# Minibinder mutations against the bacterial acetolactate synthase small subunit

Target, acetolactate synthase small subunit: MQQQTHDNVILELTVRNHPGVMTHVCGLFARRAFNVEGILCLPIQDSDKSRIWLLVNDDQRLEQMISQIDKLEDVVKVSRNQSDPSMFNKITVFFE

Starting minibinder: GDEELIEEVLELVDAFAKKSGEIDVEEAKRKIRGAEVVEDEDYRYIYLEDEDGRQYYFRLRKRR

Here is the predicted structure of the unmutated complex.
């Protein structure tokens, strides 16, 4: 079965809810001039961890970026999500 | 207002987390007290806060 391909992909992270974790994650992208189109971060129920979804471009550097995210001390897990990136559009409508 | 934005955000969360069942949308609606929207040249920021002081964070890049 062929994977869905788009200009954007969703990365899914599980992180320890420590101060500065979002700055570290976003810093990796910023240092490479790699745009993050959207971020969704919420606490995991009954846990000291949070889930982050990142909407990013499907760039040839993405696999290397994933490897670097995985090395961050506060990142427990990172993976690609094959979900439709257009799900972020619901929130965008509120601001149009 | 805030209630409509909160609901849409929680529906988005449910759509991404539906397989895991990590978020009870009805429970979250009862706990979340409000929303704050902040904007700069590049980004739109949305913060939701629940009764326990936990924050949901969203950032959308402004394009074009």
């Amino acid at each position: 079965m062929q994977q869905q391909t788009h200009d954007n992909v969703i990365l899914e992270l599980t992180v320890r809810n420590h101060p500065g974790v979002m700055t570290h994650v976003c810093g990796l992208f910023a240092r490479r001039a790699f745009n993050v189109e959207g971020i969704l971060c919420l606490p995991i129920q009954d846990s000291d961890k949070s889930r982050i979804w990142l909407l990013v471009n499907d760039d040839q550097r993405l696999e290397q970026m994933i490897s670097q995210i995985d090395k961050l001390e506060d990142v427990v897990k990172v993976s690609r999500n094959q979900s439709d990136p257009s799900m972020f559009n619901k929130i965008t409508v509120f601001f149009e | 207002g805030d209630e409509e934005l909160i609901e849409e955000v929680l529906e988005l969360v449910d759509a991404f987390a539906k397989k895991s069942g990590e978020i009870d949308v009805e429970e979250a609606k009862r706990k979340i007290r409000g929303a704050e929207v902040v904007e700069d040249e590049d980004y739109r920021y949305i913060y939701l806060e629940d009764e326990d002081g936990r924050q949901y964070y969203f950032r959308l890049r402004k394009r074009r």

All structures and effects on binding described here were computed, not measured in an assay.

1. The binder mutations V13L and R54W were predicted to be strongly affinity-reducing. In the starting design, helix residue V13 lay against target L40 and L42, and R54 on strand 3 met target P43. The mutant could not be placed reliably on the target, so there were no new contacts to show which larger side chain was at fault. The starting design remained the incumbent.

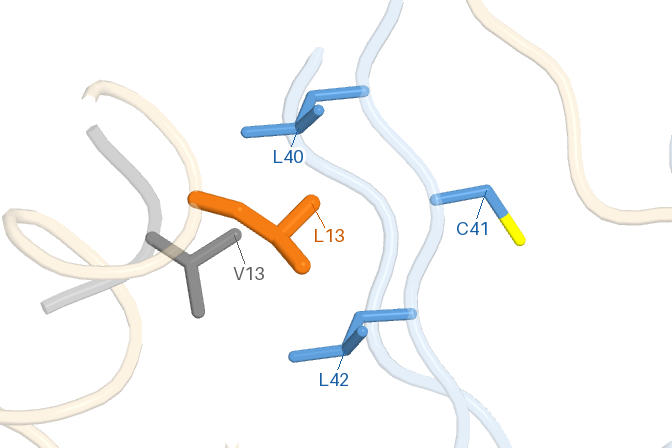
Binder V13L beside target L40, C41 and L42, with the old side chain in gray, the new one in orange and target residues in blue. Dashes in these pictures mark polar contacts in a single prediction; the text goes by what most predictions agree on, which may be fewer bonds.

2. With I46V and R59L, the binder's modelled hold on the target loosened. I46 on strand 2 had rested against target F95, which the shorter valine hardly reached. On strand 3, L59 kept the arginine's backbone hydrogen bond and packing with target I39. Poorer coverage of F95 seemed the likelier cause, although the mutations were not separated. Neither was kept.

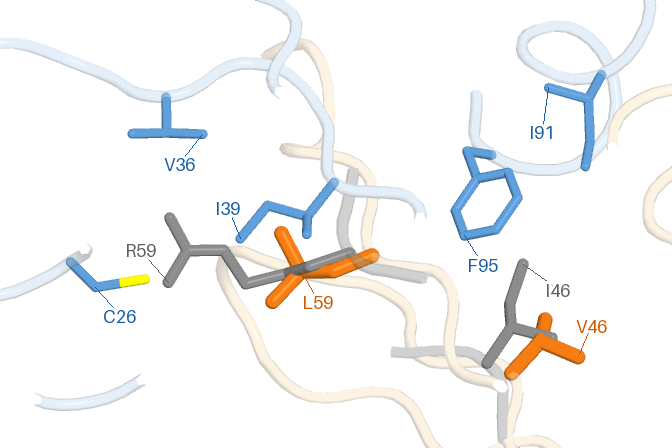
Binder R59L and I46V with target V36, I39, I91 and F95.

3. The pair E22M and R44H was computed to be favorable for binding. Loop residue E22 had formed a salt bridge with target R51, whereas methionine lay against both R51 and W53. On strand 2, histidine touched target F95 as arginine had. The gain may have come from a flexible, nonpolar side chain reaching the tryptophan ring, though a contribution from H44 could not be excluded. This mutant became the incumbent.

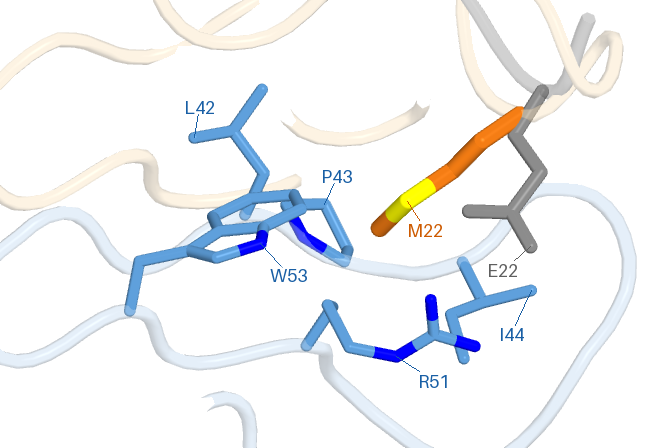
Binder E22M among target L42, P43, I44, R51 and W53.

4. L10Y with R61N was predicted to leave binding about the same. Tyrosine gave helix position 10 a contact with target L42. On strand 3, N61 lost the arginine's contact with target N35 and replaced its salt bridge to E37 with a hydrogen bond, while the backbone bond to E37 survived. These changes may have been minor or may have offset each other. The incumbent stayed.

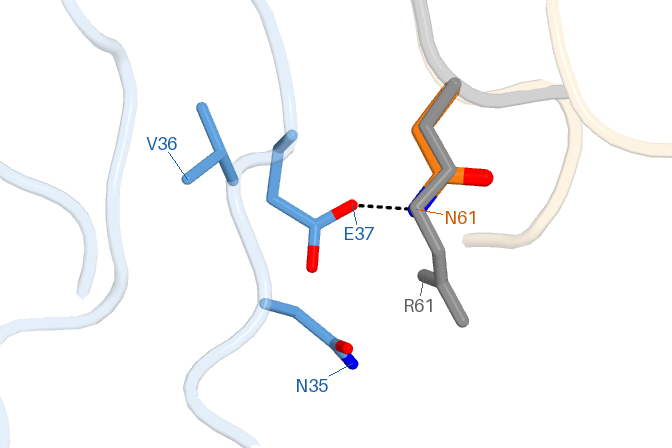
Binder R61N next to target N35, V36 and E37.

5. Judged against the incumbent, the predicted effect of H44R and R59E was a large reduction in binding. H44 had contacted target F95, and R59 had paired with target I39, but the mutant gave no dependable bound structure. Because the starting design had accommodated R44, suspicion fell mainly on placing a negative charge beside the nonpolar I39. Both mutations were dropped.

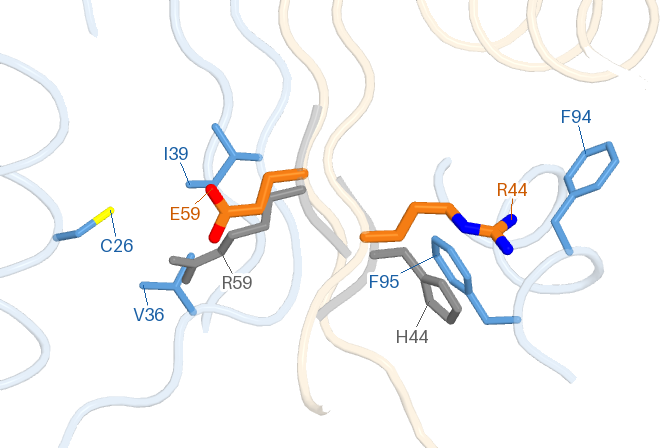
Binder R59E and H44R with target V36, I39, F94 and F95.

6. Q55R together with R61V was predicted to be affinity-neutral. Position 55 on strand 3 only grazed the target around C41 and P43, with either side chain. V61 gave up the salt bridge to target E37 and the contact with N35, yet still touched E37 and bonded to its backbone. As with asparagine, this suggested that the charge at position 61 was dispensable. The incumbent was retained.

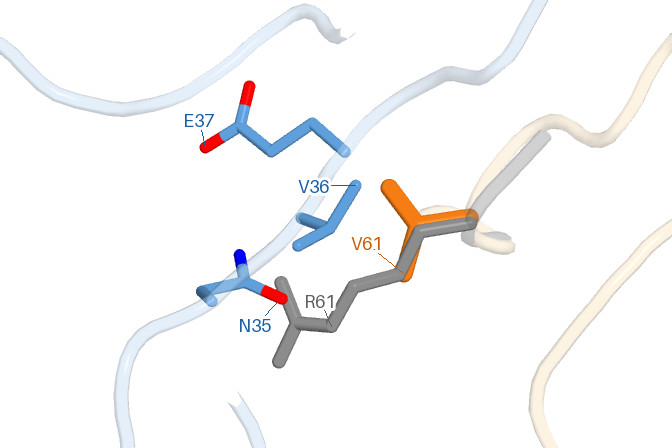
Binder R61V alongside target N35, V36 and E37.

7. With Y57W and L60Y, the binder's predicted hold loosened sharply. On strand 3, W57 kept the tyrosine's contacts with target M22 and C41, including the backbone bond to C41, but lost I39. L60 had touched target T92 and F95, and tyrosine also reached E37, G38 and F88. Broader contact thus brought no net benefit, perhaps because bulkier rings crowded the paired strands or buried a hydroxyl group. The mutant was discarded.

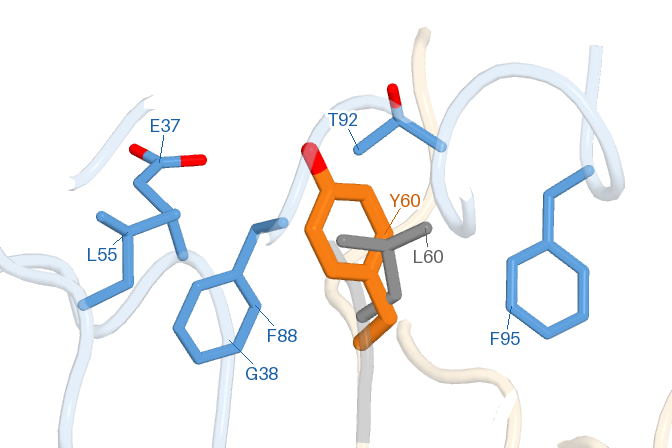
Binder L60Y amid target E37, G38, F88, T92 and F95.

8. The combination of L5E and F16A was computed to be unfavorable for binding. Helix residue F16 had touched target I10, W53, S83, M87 and F88, of which alanine retained only M87. E5 still met target F94 but lost the leucine's contact with F95, and binder L12 also shed contacts. Both mutations removed hydrophobic surface from the helix, so either could have contributed. Neither was carried forward.

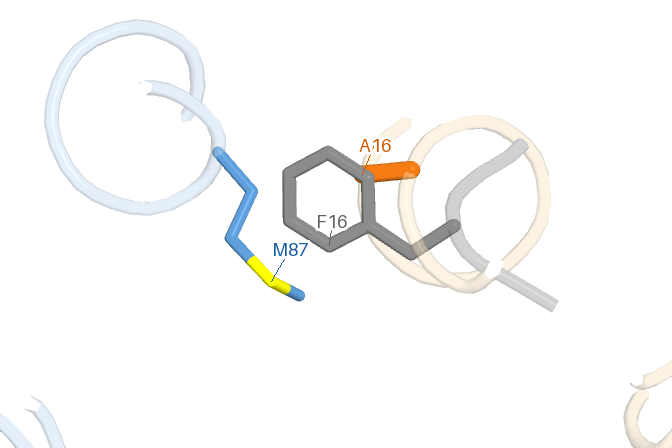
Binder F16A near target M87, with the old binder laid onto the new pose.

9. E8K with Y56Q was predicted to weaken binding greatly. Helix residue E8 had lain against target K90, I91 and F94, while lysine kept only F94, possibly because K90 repelled it. On strand 3, Q56 still reached target L42 and P43, but a polar amide would probably cover that nonpolar patch less well than an aromatic ring. Their shares of the loss were unresolved, and the incumbent stood.

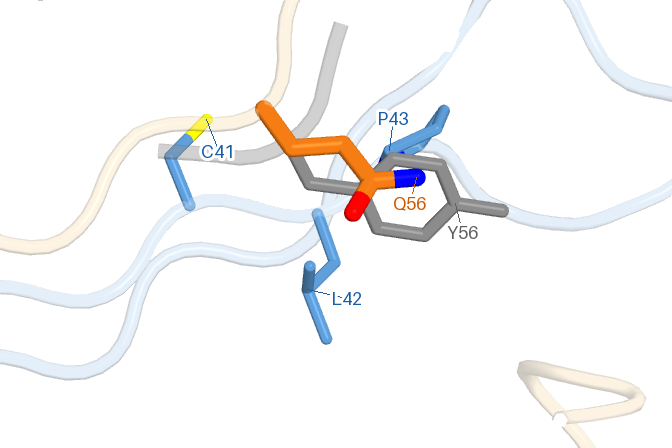
Binder Y56Q beside target C41, L42 and P43.

10. Relative to the incumbent, the modelled effect of E4S and Y43R on binding was roughly neutral. Near the start of the helix, serine lost the contact that E4 made with target F94. Y43 on strand 2 had only brushed target V36, and arginine found no lasting partner. Both positions appeared peripheral, and the mutations were not adopted.

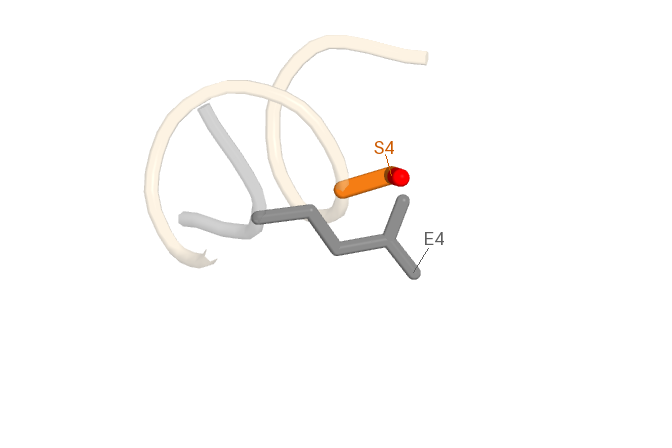
Binder E4S, with the old binder laid onto the new pose and no target residue close enough to draw.

11. A15I and H44Y were together predicted to be affinity-reducing. The larger side chains kept the same partners, target M87 for helix position 15 and target F95 for position 44. Contacts on strand 3 changed, however: binder Y57 lost its packing against target C41, and binder F58 exchanged target F88 and I91 for L42. The added bulk may have disturbed the neighboring fit. The incumbent was unchanged.

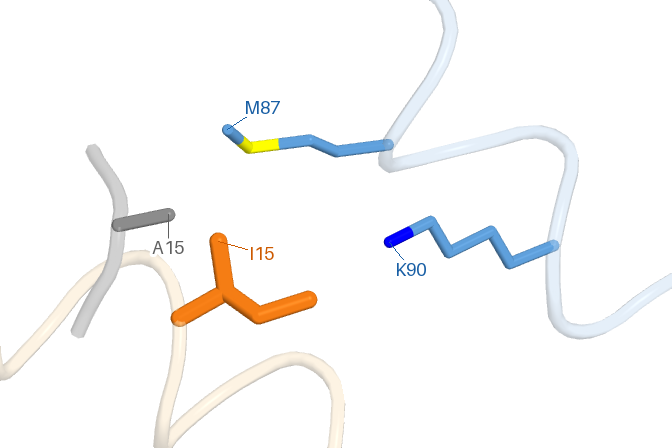
Binder A15I with target M87 and K90.

12. With R59L and L60I, the binder's computed hold was essentially unchanged. L59 preserved the backbone bond to target I39 and added contact with G38. I60 stayed on target F95 while trading T92 for F88 and I91. In the helix, binder L12 gained target K90 but lost L40 and M87. The packing seemed redistributed more than improved, and the mutant was set aside.

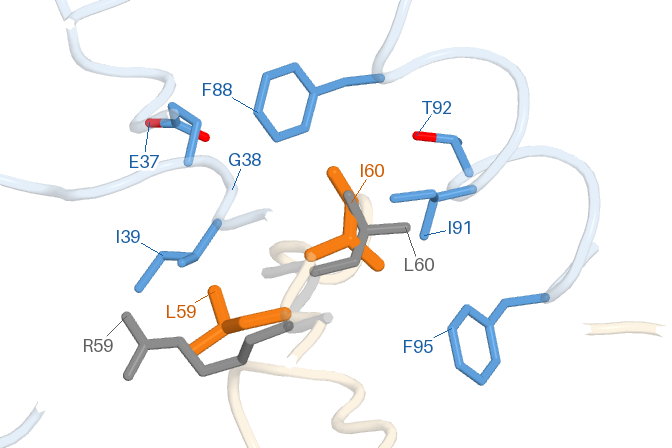
Binder L60I and R59L with target G38, I39, F88, I91, T92 and F95.

13. The pair E4G and R63W came out as neutral for predicted binding. Glycine left helix position 4 with only a glancing contact to target F94. Loop residue R63 had no stable partner in the incumbent, and tryptophan reached Q2 near the target's N-terminus. A contact with a polar and possibly mobile chain end may have been worth little. Neither mutation was kept.

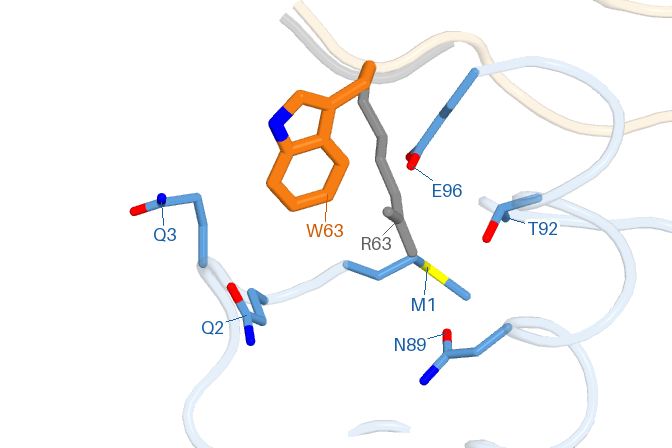
Binder R63W near target M1, Q2, Q3, N89, T92 and E96.

14. S20N with R59L was predicted to strengthen binding. At the end of the helix, S20 had made no consistent contact, whereas asparagine lay against target W53. L59 kept the backbone bond to target I39 and extended its packing to V36 and G38. The binder also shifted, and its G21 gained a backbone hydrogen bond with target Q45. Since the earlier mutants containing R59L had not improved, S20N or the combination was the likelier source of the gain. This mutant became the incumbent.

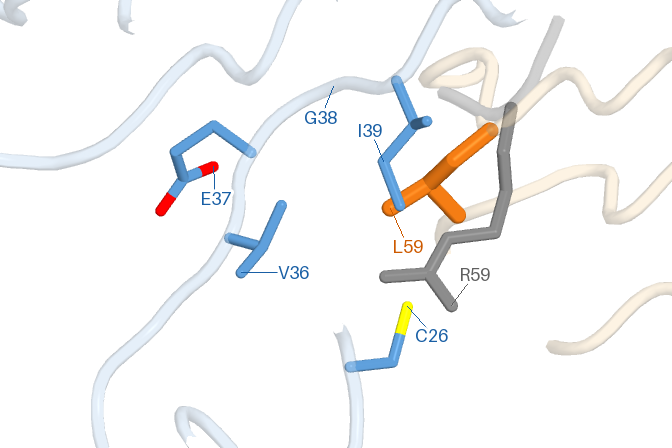
Binder R59L beside target V36, E37, G38 and I39.

15. Against the new incumbent, the predicted effect of V9L and G34R was an improvement in binding. Helix position 9 touched target F94 before and after, and position 34 on strand 1 had no regular target contact in either form. Nearby, binder L12 gained target M87 and K90, and binder V13 gained M87, while some other contacts were lost. Leucine may have reseated the helix, but the contacts did not clearly explain the result. Both mutations were carried forward.

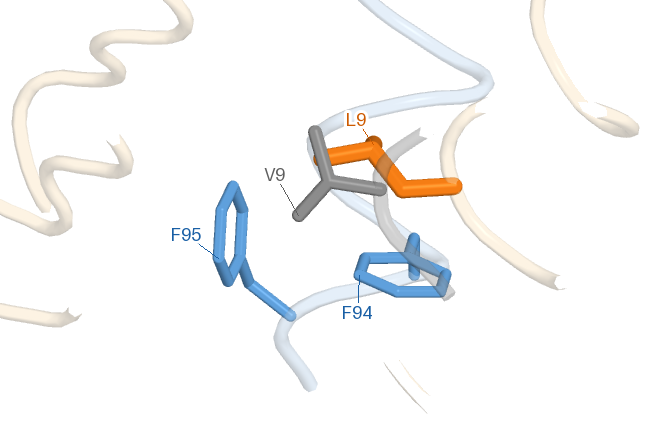
Binder V9L next to target F94 and F95.

16. L12V with I23F was predicted to be affinity-reducing. From the helix, L12 had spanned target M87, K90, I91 and F94, whereas valine reached only K90. In the loop, F23 kept the packing and backbone bond with target P43 and added L42, but binder G21 lost its bond to target Q45. The shortened side chain, a disturbed loop, or both could have been responsible. The incumbent stayed.

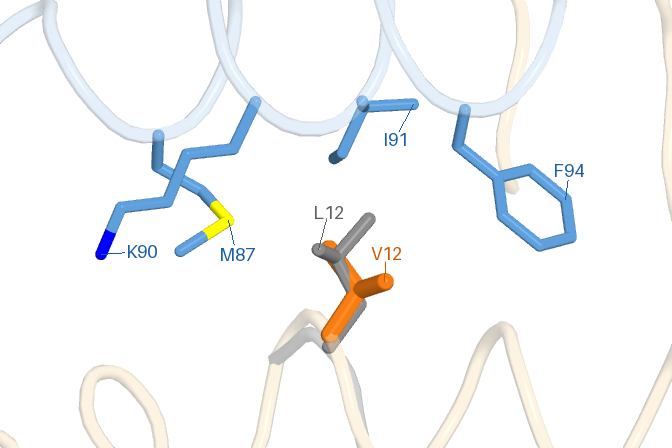
Binder L12V among target M87, K90, I91 and F94.

17. With I23V and L60I, the binder's expected hold remained about the same. V23 preserved the packing and backbone bond with target P43, and I60 met target I91, T92 and F95 just as leucine had. Both sites appeared to tolerate conservative aliphatic exchanges, and the incumbent was not replaced.

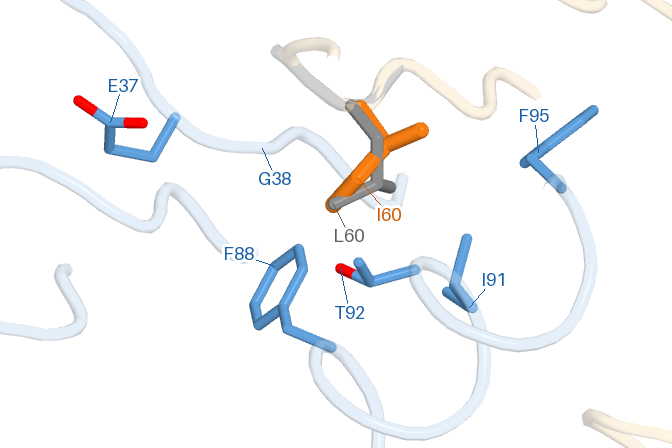
Binder L60I among target E37, G38, F88, I91, T92 and F95.

The best design overall was mutant 15, which carried V9L, S20N, E22M, G34R, R44H and R59L. It was predicted to bind far better than the starting design, with a confidently modelled interface.

Final sequence: GDEELIEELLELVDAFAKKNGMIDVEEAKRKIRRAEVVEDEDYHYIYLEDEDGRQYYFLLRKRR

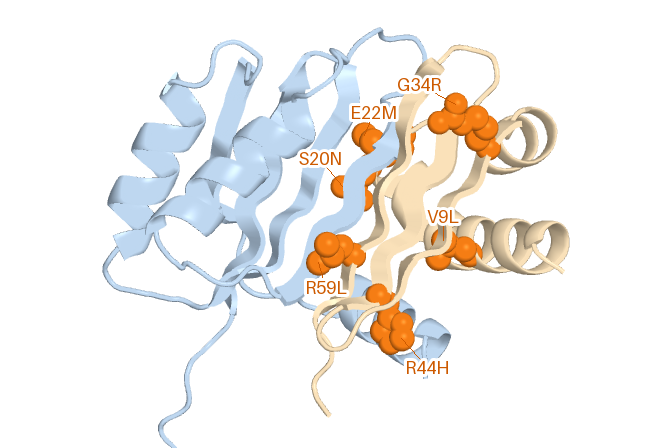
The whole final complex, with the target in pale blue, the binder in pale orange and side chains that differ from the start as orange spheres.

The predictions favored a binder that paired its backbone with the target's strand: binder Y57, L59 and R61 bonded to target C41, I39 and E37, while loop residues I23 and G21 continued the pairing to P43 and Q45. Side chains could vary at some of these sites. Position 61 accepted asparagine or valine, position 59 arginine or leucine, and position 23 isoleucine or valine.

Around that pairing, the predictions favored well-fitted nonpolar contacts. Binder L5, L9, L12 and V13, together with E8, covered the target helix from M87 to F94. Binder H44, I46 and a leucine or isoleucine at 60 met target F95. Binder F16, N20 and M22 gathered around target W53, and the aromatic Y56 and F58 covered target P43 and L40.

The changes to avoid, each seen only alongside another mutation, were shrinking binder L12, F16 or I46, making L5 or Y56 more polar, and reversing the charge at position 8 or 59. Extra bulk at positions 13 and 54, 15 and 44, or 57 and 60 also accompanied weaker predicted binding.